# Mutations in an Antibody Fv Against a Bacterial Toxin

The target was a bacterial toxin: MTGPEIEFEWDDAKSDACFEERGFDFEYAAQIFLGPVLQKPDDRKEYGEPRIRAAGLIEGIPFMVVYTVRGTCLRIISARKMHRKEWIKWQN

The starting Fv, with heavy (HC) and light (LC) chains each numbered sequentially, was: VH: QVQLQQSGPRLVRPSQTLSLTCAISGDSVDSDSGEWSWIRQSPSRGLEWLGRTLYFFKWFDDYAVSVKSRITVNPDTSRNQFTLQLNSVTPEDTALYYCARGPGYRRSPEGGLDYWGQGTLVTVSS VL: QSALTQPASVSGSPGQSITISCTGTSSKKYRIFKVSWYQQHPDKAPKVLLYEVSKRPSGVSSRFSGSKSGNTASLTISGLQAEDQADYHCSSPFVGNPGVFGGGTKLTVL

Folding the sequences together gives this model.
Amino acid sequence: MTGPEIEFEWDDAKSDACFEERGFDFEYAAQIFLGPVLQKPDDRKEYGEPRIRAAGLIEGIPFMVVYTVRGTCLRIISARKMHRKEWIKWQN
Amino acid sequence: QVQLQQSGPRLVRPSQTLSLTCAISGDSVDSDSGEWSWIRQSPSRGLEWLGRTLYFFKWFDDYAVSVKSRITVNPDTSRNQFTLQLNSVTPEDTALYYCARGPGYRRSPEGGLDYWGQGTLVTVSS
Amino acid sequence: QSALTQPASVSGSPGQSITISCTGTSSKKYRIFKVSWYQQHPDKAPKVLLYEVSKRPSGVSSRFSGSKSGNTASLTISGLQAEDQADYHCSSPFVGNPGVFGGGTKLTVL
Repeated sequence: MTGPEIEFEWDDAKSDACFEERGFDFEYAAQIFLGPVLQKPDDRKEYGEPRIRAAGLIEGIPFMVVYTVRGTCLRIISARKMHRKEWIKWQN
Repeated sequence: QVQLQQSGPRLVRPSQTLSLTCAISGDSVDSDSGEWSWIRQSPSRGLEWLGRTLYFFKWFDDYAVSVKSRITVNPDTSRNQFTLQLNSVTPEDTALYYCARGPGYRRSPEGGLDYWGQGTLVTVSS
Repeated sequence: QSALTQPASVSGSPGQSITISCTGTSSKKYRIFKVSWYQQHPDKAPKVLLYEVSKRPSGVSSRFSGSKSGNTASLTISGLQAEDQADYHCSSPFVGNPGVFGGGTKLTVL
């Protein structure tokens, strides 16, 4: 049996940059995984490893998190708030 | 007030399917205020979450690894209920079964499993 | 064996404070470890006492408090009363699973 927690990793410099630019860090954005997420493969380009785009809610506000699976962890690559029109389109 | 009322048989023979129903009043099975779970309890294993269903633009179902091959949790919006089906039962499935409401996809004002059914003791025996 | 470890039993006298621990197995630097606590009296369904480590639902006495340090969450019951004699369960979210329960702790009030 693996651990009971939702486990993450990320580049700390990227998370700090996200906080400086957008007002939240990856630790905050990771909260989307406490609820249901609507996921699609991230095939916008070739990354050398599979990436997943996940849309979910934090306190009713939609966020997009791009991540990849590394063993038992989710490696967060990027995070942003979603625009209203983008969120509506993602649900289809 | 939210209430969960369980129903279903209390004796099931080995190899058969265990089926339980949880009727909801004071909330809707497809609402944004809850997710709907089945939990069981036995002296040897304690409380064991089995699975859940919730509506978030589509139905999501998640099941415990230990039962994933045998379990289905189905919502029924017309009757405002959700069911447990556990296939191919053995005596090790003998337990007290509960349904419960958990936090929905919006932040719950009272998180955790906040409403529980009364419990159904199911015995699996020849 | 549960992925959340609780002591099997704990005891205290009326008026004392007791603490029940709930320890996860992960050592990862970044993780979501948000524990809920449930009280269960004999022949009754569990009742939520705390969620998100330390938040109390309305109607739950302020004698119940929670905290977390590292990979261990704690339930503290102050001003212990006879009615507090019950089983106590912790639960936490889990990747790919909405939750897992600890093995439970029987509290005896002496």

All structures and binding outcomes described here were computed, not measured.

## 1. LC P93→S

LC P93, in CDR-L3, rested against target L34. With serine in its place, predicted binding went down. The candidate could not be placed reliably on the toxin, but serine may have sacrificed both the nonpolar contact and proline's restraint on the loop.

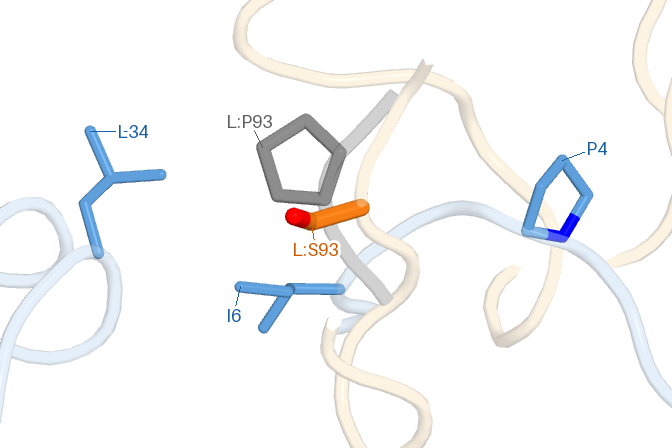
LC P93→S near target P4, I6 and L34, with the old side chain gray, the new one orange and target residues blue. Only one of the repeated predictions is pictured each time, with dashes for its possible hydrogen bonds; the text follows the consensus of the predictions, so the two can differ.

## 2. LC S92→P

The neighboring LC S92 made no consistent target contact. Proline greatly loosened the binder's predicted grip and left its placement uncertain. Proline lacks a backbone NH and may have distorted the base of CDR-L3.

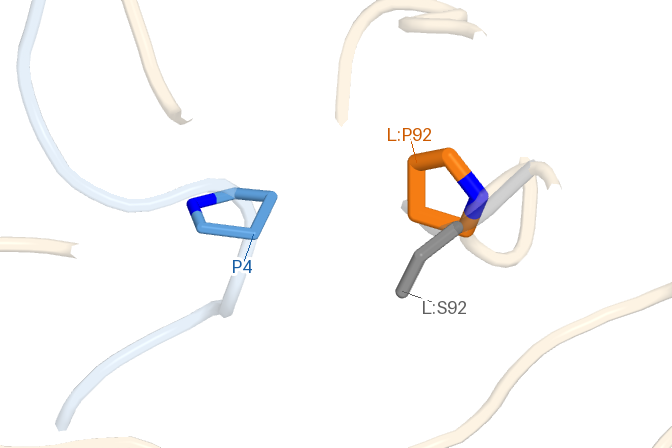
LC S92→P overlaid on the earlier pose, with target P4.

## 3. LC Y30→L

In CDR-L1, LC Y30 lay against target F8 and W10, hydrogen-bonded to target D12, and paired its backbone with that of target F8. The model found binding about equally strong with leucine, and tyrosine was retained.

The binder shifted, leaving leucine just grazing target E7. LC I32 lost target I6 and F8, while LC K29 gained target W10 and LC V95 gained target F33. These gains may have offset the losses.

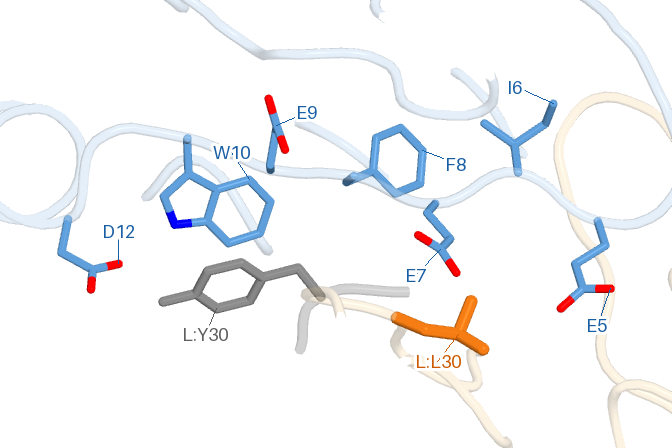
LC Y30→L beside target E7, F8, W10 and D12.

## 4. HC F56→M

HC F56, in CDR-H2, touched a hydrophobic patch formed by target P36, L38, L57 and W87. Methionine was a predicted improvement, and this candidate became the best design so far.

Methionine touched only target L57 and W87. HC Y105 also lost target P36, and LC K34 lost its hydrogen bond to target Q31. These losses do not explain the gain, although a flexible side chain may have fitted more easily than a rigid ring.

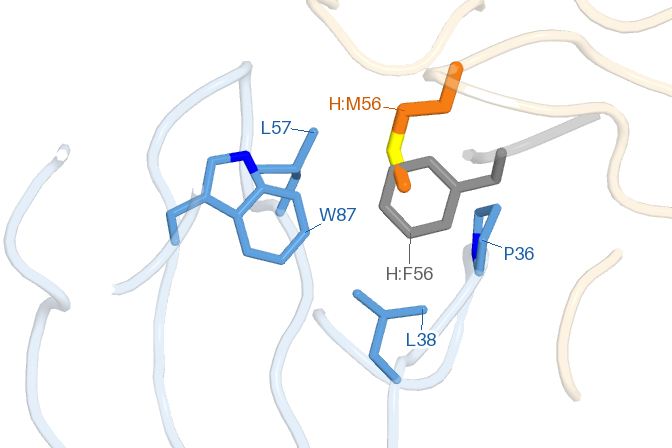
HC F56→M among target P36, L38, L57 and W87.

## 5. LC N97→M

LC N97, in CDR-L3, had no lasting contact with the toxin. Carrying methionine, the candidate was predicted to bind like the best design so far and was not adopted. Methionine found no steady partner either, and the return of the hydrogen bond between LC K34 and target Q31 brought no evident benefit.

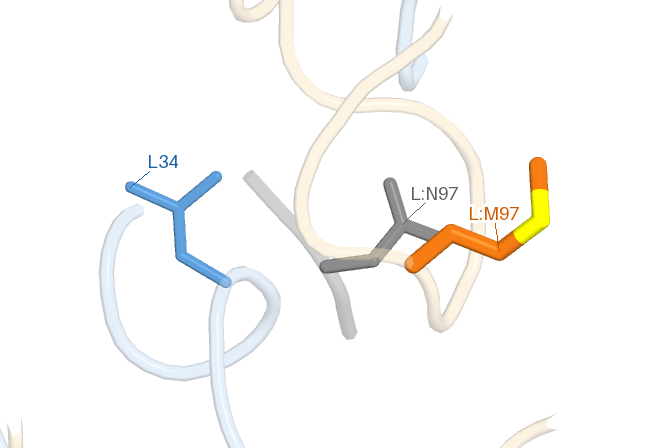
LC N97→M with target L34.

## 6. LC G96→F

The adjacent LC G96 also lacked a regular target partner. In the modelled complex, the phenylalanine variant bound far less favorably than the best design so far. No dependable pose emerged. The loop may have needed glycine's small size or backbone freedom.

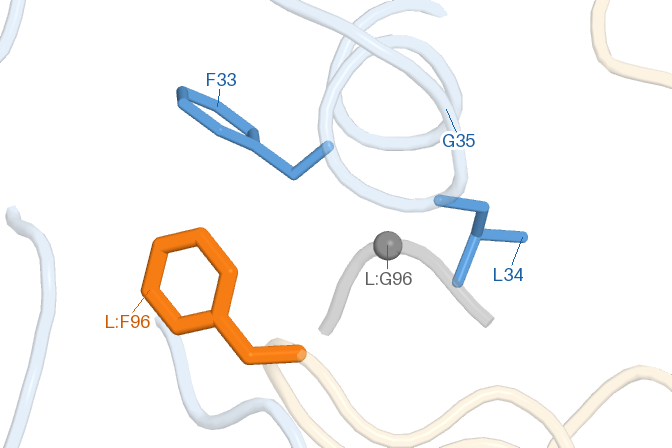
LC G96→F overlaid on the earlier pose, with target F33, L34 and G35.

## 7. HC F57→K

HC F57, in CDR-H2, leaned on target L38 and Q91. With lysine, predicted binding fell sharply. The new contacts could not be established, but a charged side chain was probably a poor substitute for an aromatic ring beside the target's leucine.

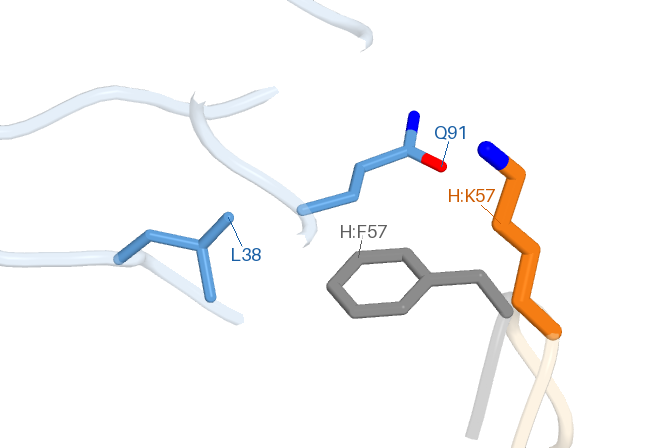
HC F57→K overlaid on the earlier pose, with target L38 and Q91.

## 8. LC G96→P

This candidate placed proline at LC G96, which still made no steady target contact. The binder's predicted grip was loosened.

Proline did not engage the toxin either. The binder moved, HC M56 gained target P36, and LC S26 and K28 lost their contacts with target E7. Like phenylalanine, proline may have disturbed a loop shape that glycine allowed.

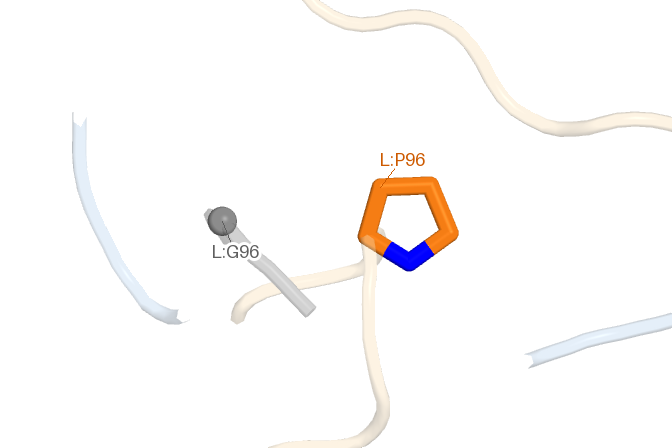
LC G96→P, with the old binder overlaid on the new pose and no target residue close enough to draw.

## 9. HC E110→F

HC E110, in CDR-H3, lay against target L34. The model indicated that phenylalanine strengthened the interface, and the mutation was carried forward with HC F56→M.

The ring touched target Q31 as well as L34, and LC V95 reached target F33, although CDR-L1 gave up contacts with target E7 and C73. An aromatic ring probably covered the target's leucine better than a carboxylate, which is costly to remove from water.

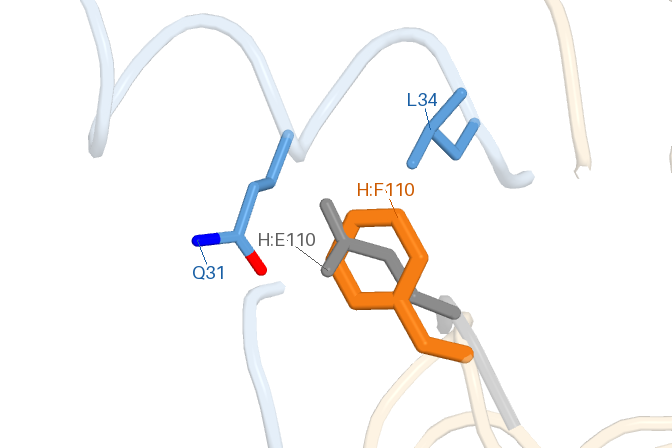
HC E110→F beside target Q31 and L34.

## 10. HC L54→G

HC L54, in CDR-H2, packed against target P36. Glycine was predicted to be a severe impairment.

It made no stable target contact. HC M56 picked up target P36 and HC F57 reached target W87, but both HC F57 and F60 lost target L38. Removing the leucine probably left a gap that its neighbors could not adequately fill.

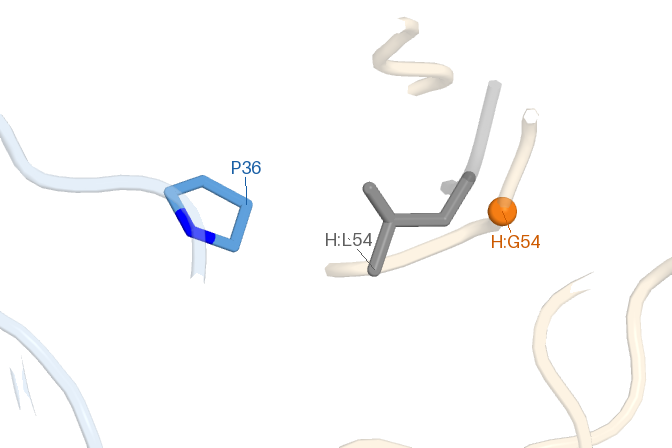
HC L54→G beside target P36.

## 11. LC R31→L

At this stage LC R31, in CDR-L1, only brushed target E27. Carrying leucine, the candidate was expected to bind far worse than the best design so far.

Its pose was unresolved, and so faint a contact does not explain the loss. Arginine's positive charge may have complemented this acidic part of the toxin over a longer range.

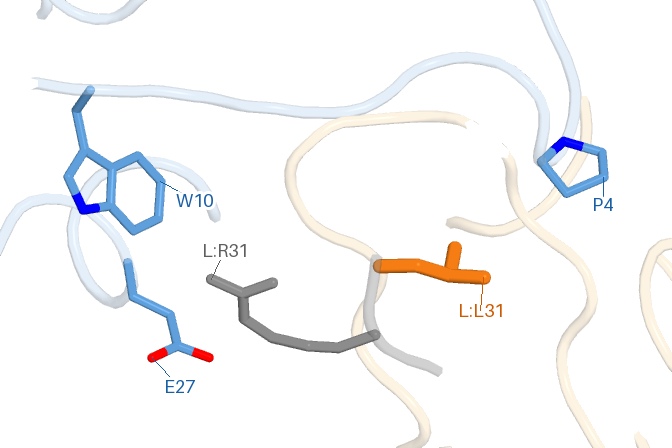
LC R31→L overlaid on the earlier pose, with target P4, W10 and E27.

## 12. LC P93→D

LC P93, still against target L34, was changed to aspartate. In the computed complex, this variant bound much less favorably than the best design so far. As with serine, no trustworthy pose was found. Aspartate presumably removed the same packing and rigidity while adding a charge beside a hydrophobic residue.

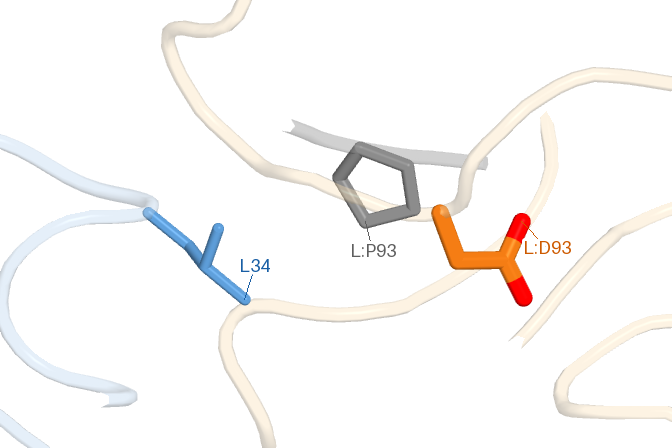
LC P93→D overlaid on the earlier pose, with target L34.

## 13. HC S108→L

HC S108, in CDR-H3, touched target E59. With leucine, predicted binding dropped steeply.

The binder shifted, and leucine merely skimmed target G35 and Q39. HC Y105 lost its backbone hydrogen bond to target G60, and HC F110 lost target Q31 and L34. Renewed CDR-L1 contacts with target I6 and E7 did not compensate. The larger, nonpolar side chain probably displaced CDR-H3.

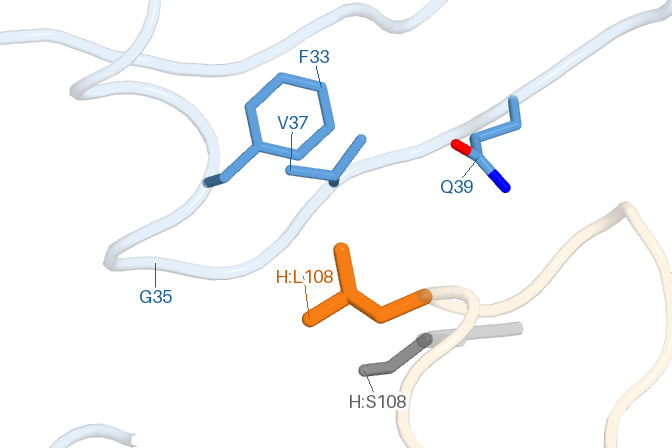
HC S108→L in the new pose with the old binder overlaid, near target G35 and Q39.

## 14. LC V95→P

LC V95, in CDR-L3, sat against target I6, F8 and F33. Proline tightened the predicted grip, making this candidate the best design so far.

Proline kept the same partners, and LC V100 gained a contact with target P4. The ring may have held the loop in a favorable shape while preserving its hydrophobic packing.

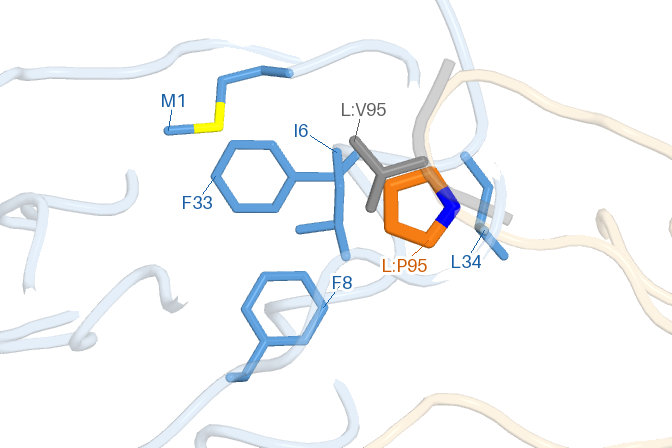
LC V95→P among target I6, F8 and F33.

## 15. LC K29→I

LC K29, in CDR-L1, lay alongside target E9. According to the model, isoleucine left binding essentially unchanged, and it was not kept. Isoleucine made only glancing contact with target P4, and LC Y30 stopped packing against target F8. Neither that packing nor the lysine's charge appeared essential.

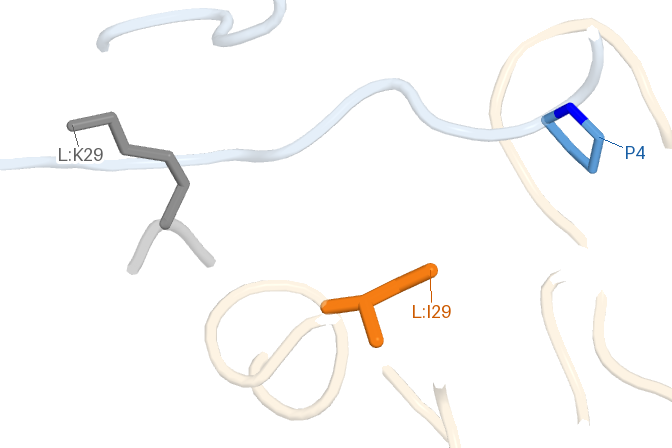
LC K29→I in the new pose with the old binder overlaid, near target P4.

## The final design

Candidate 14 was the best overall, combining HC F56→M / HC E110→F / LC V95→P, and was predicted to bind far better than the starting Fv.

Its sequence was: VH: QVQLQQSGPRLVRPSQTLSLTCAISGDSVDSDSGEWSWIRQSPSRGLEWLGRTLYMFKWFDDYAVSVKSRITVNPDTSRNQFTLQLNSVTPEDTALYYCARGPGYRRSPFGGLDYWGQGTLVTVSS VL: QSALTQPASVSGSPGQSITISCTGTSSKKYRIFKVSWYQQHPDKAPKVLLYEVSKRPSGVSSRFSGSKSGNTASLTISGLQAEDQADYHCSSPFPGNPGVFGGGTKLTVL

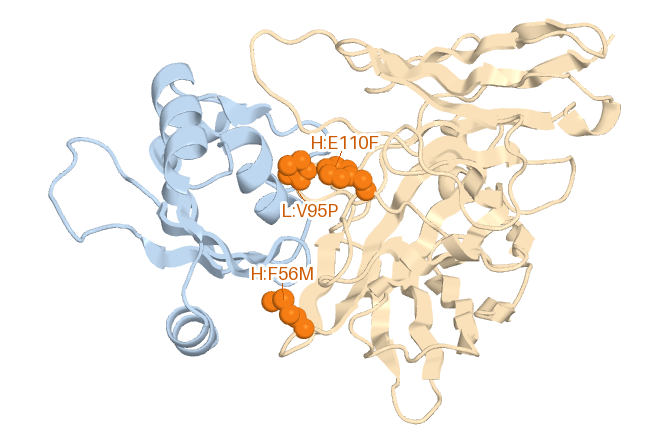
The final complex, with the target pale blue, the binder pale orange and the mutated side chains as orange spheres.

## What this target wants from a binder

The predictions favored nonpolar side chains over the toxin's hydrophobic surface. In the confidently modelled final interface, HC L54, M56, F57 and F60 together covered target P36, L38, L57 and W87. Leucine was preferred at HC 54, flexible methionine at HC 56 and an aromatic ring at HC 57. Target L34 was surrounded by HC P109, HC F110, LC I32 and LC P93, and phenylalanine at HC 110 suited it better than glutamate. Proline at LC 95 fitted against target I6, F8 and F33.

Hydrogen bonds joined HC R52, HC Y105 and LC Y30 to the target backbone at L34, G60 and F8, respectively. The predictions also favored small serines at HC 108 and LC 92, glycine at LC 96 and arginine at LC 31, whereas LC 29, 30 and 97 tolerated the replacements tried.

The changes to avoid, by these predictions, were polar or charged residues against the hydrophobic patches, loss of the HC 54 side chain, and added bulk at HC 108 or LC 96. Proline's value depended on its exact place in CDR-L3: it was favored at LC 93 and 95 but disfavored at LC 92 and 96.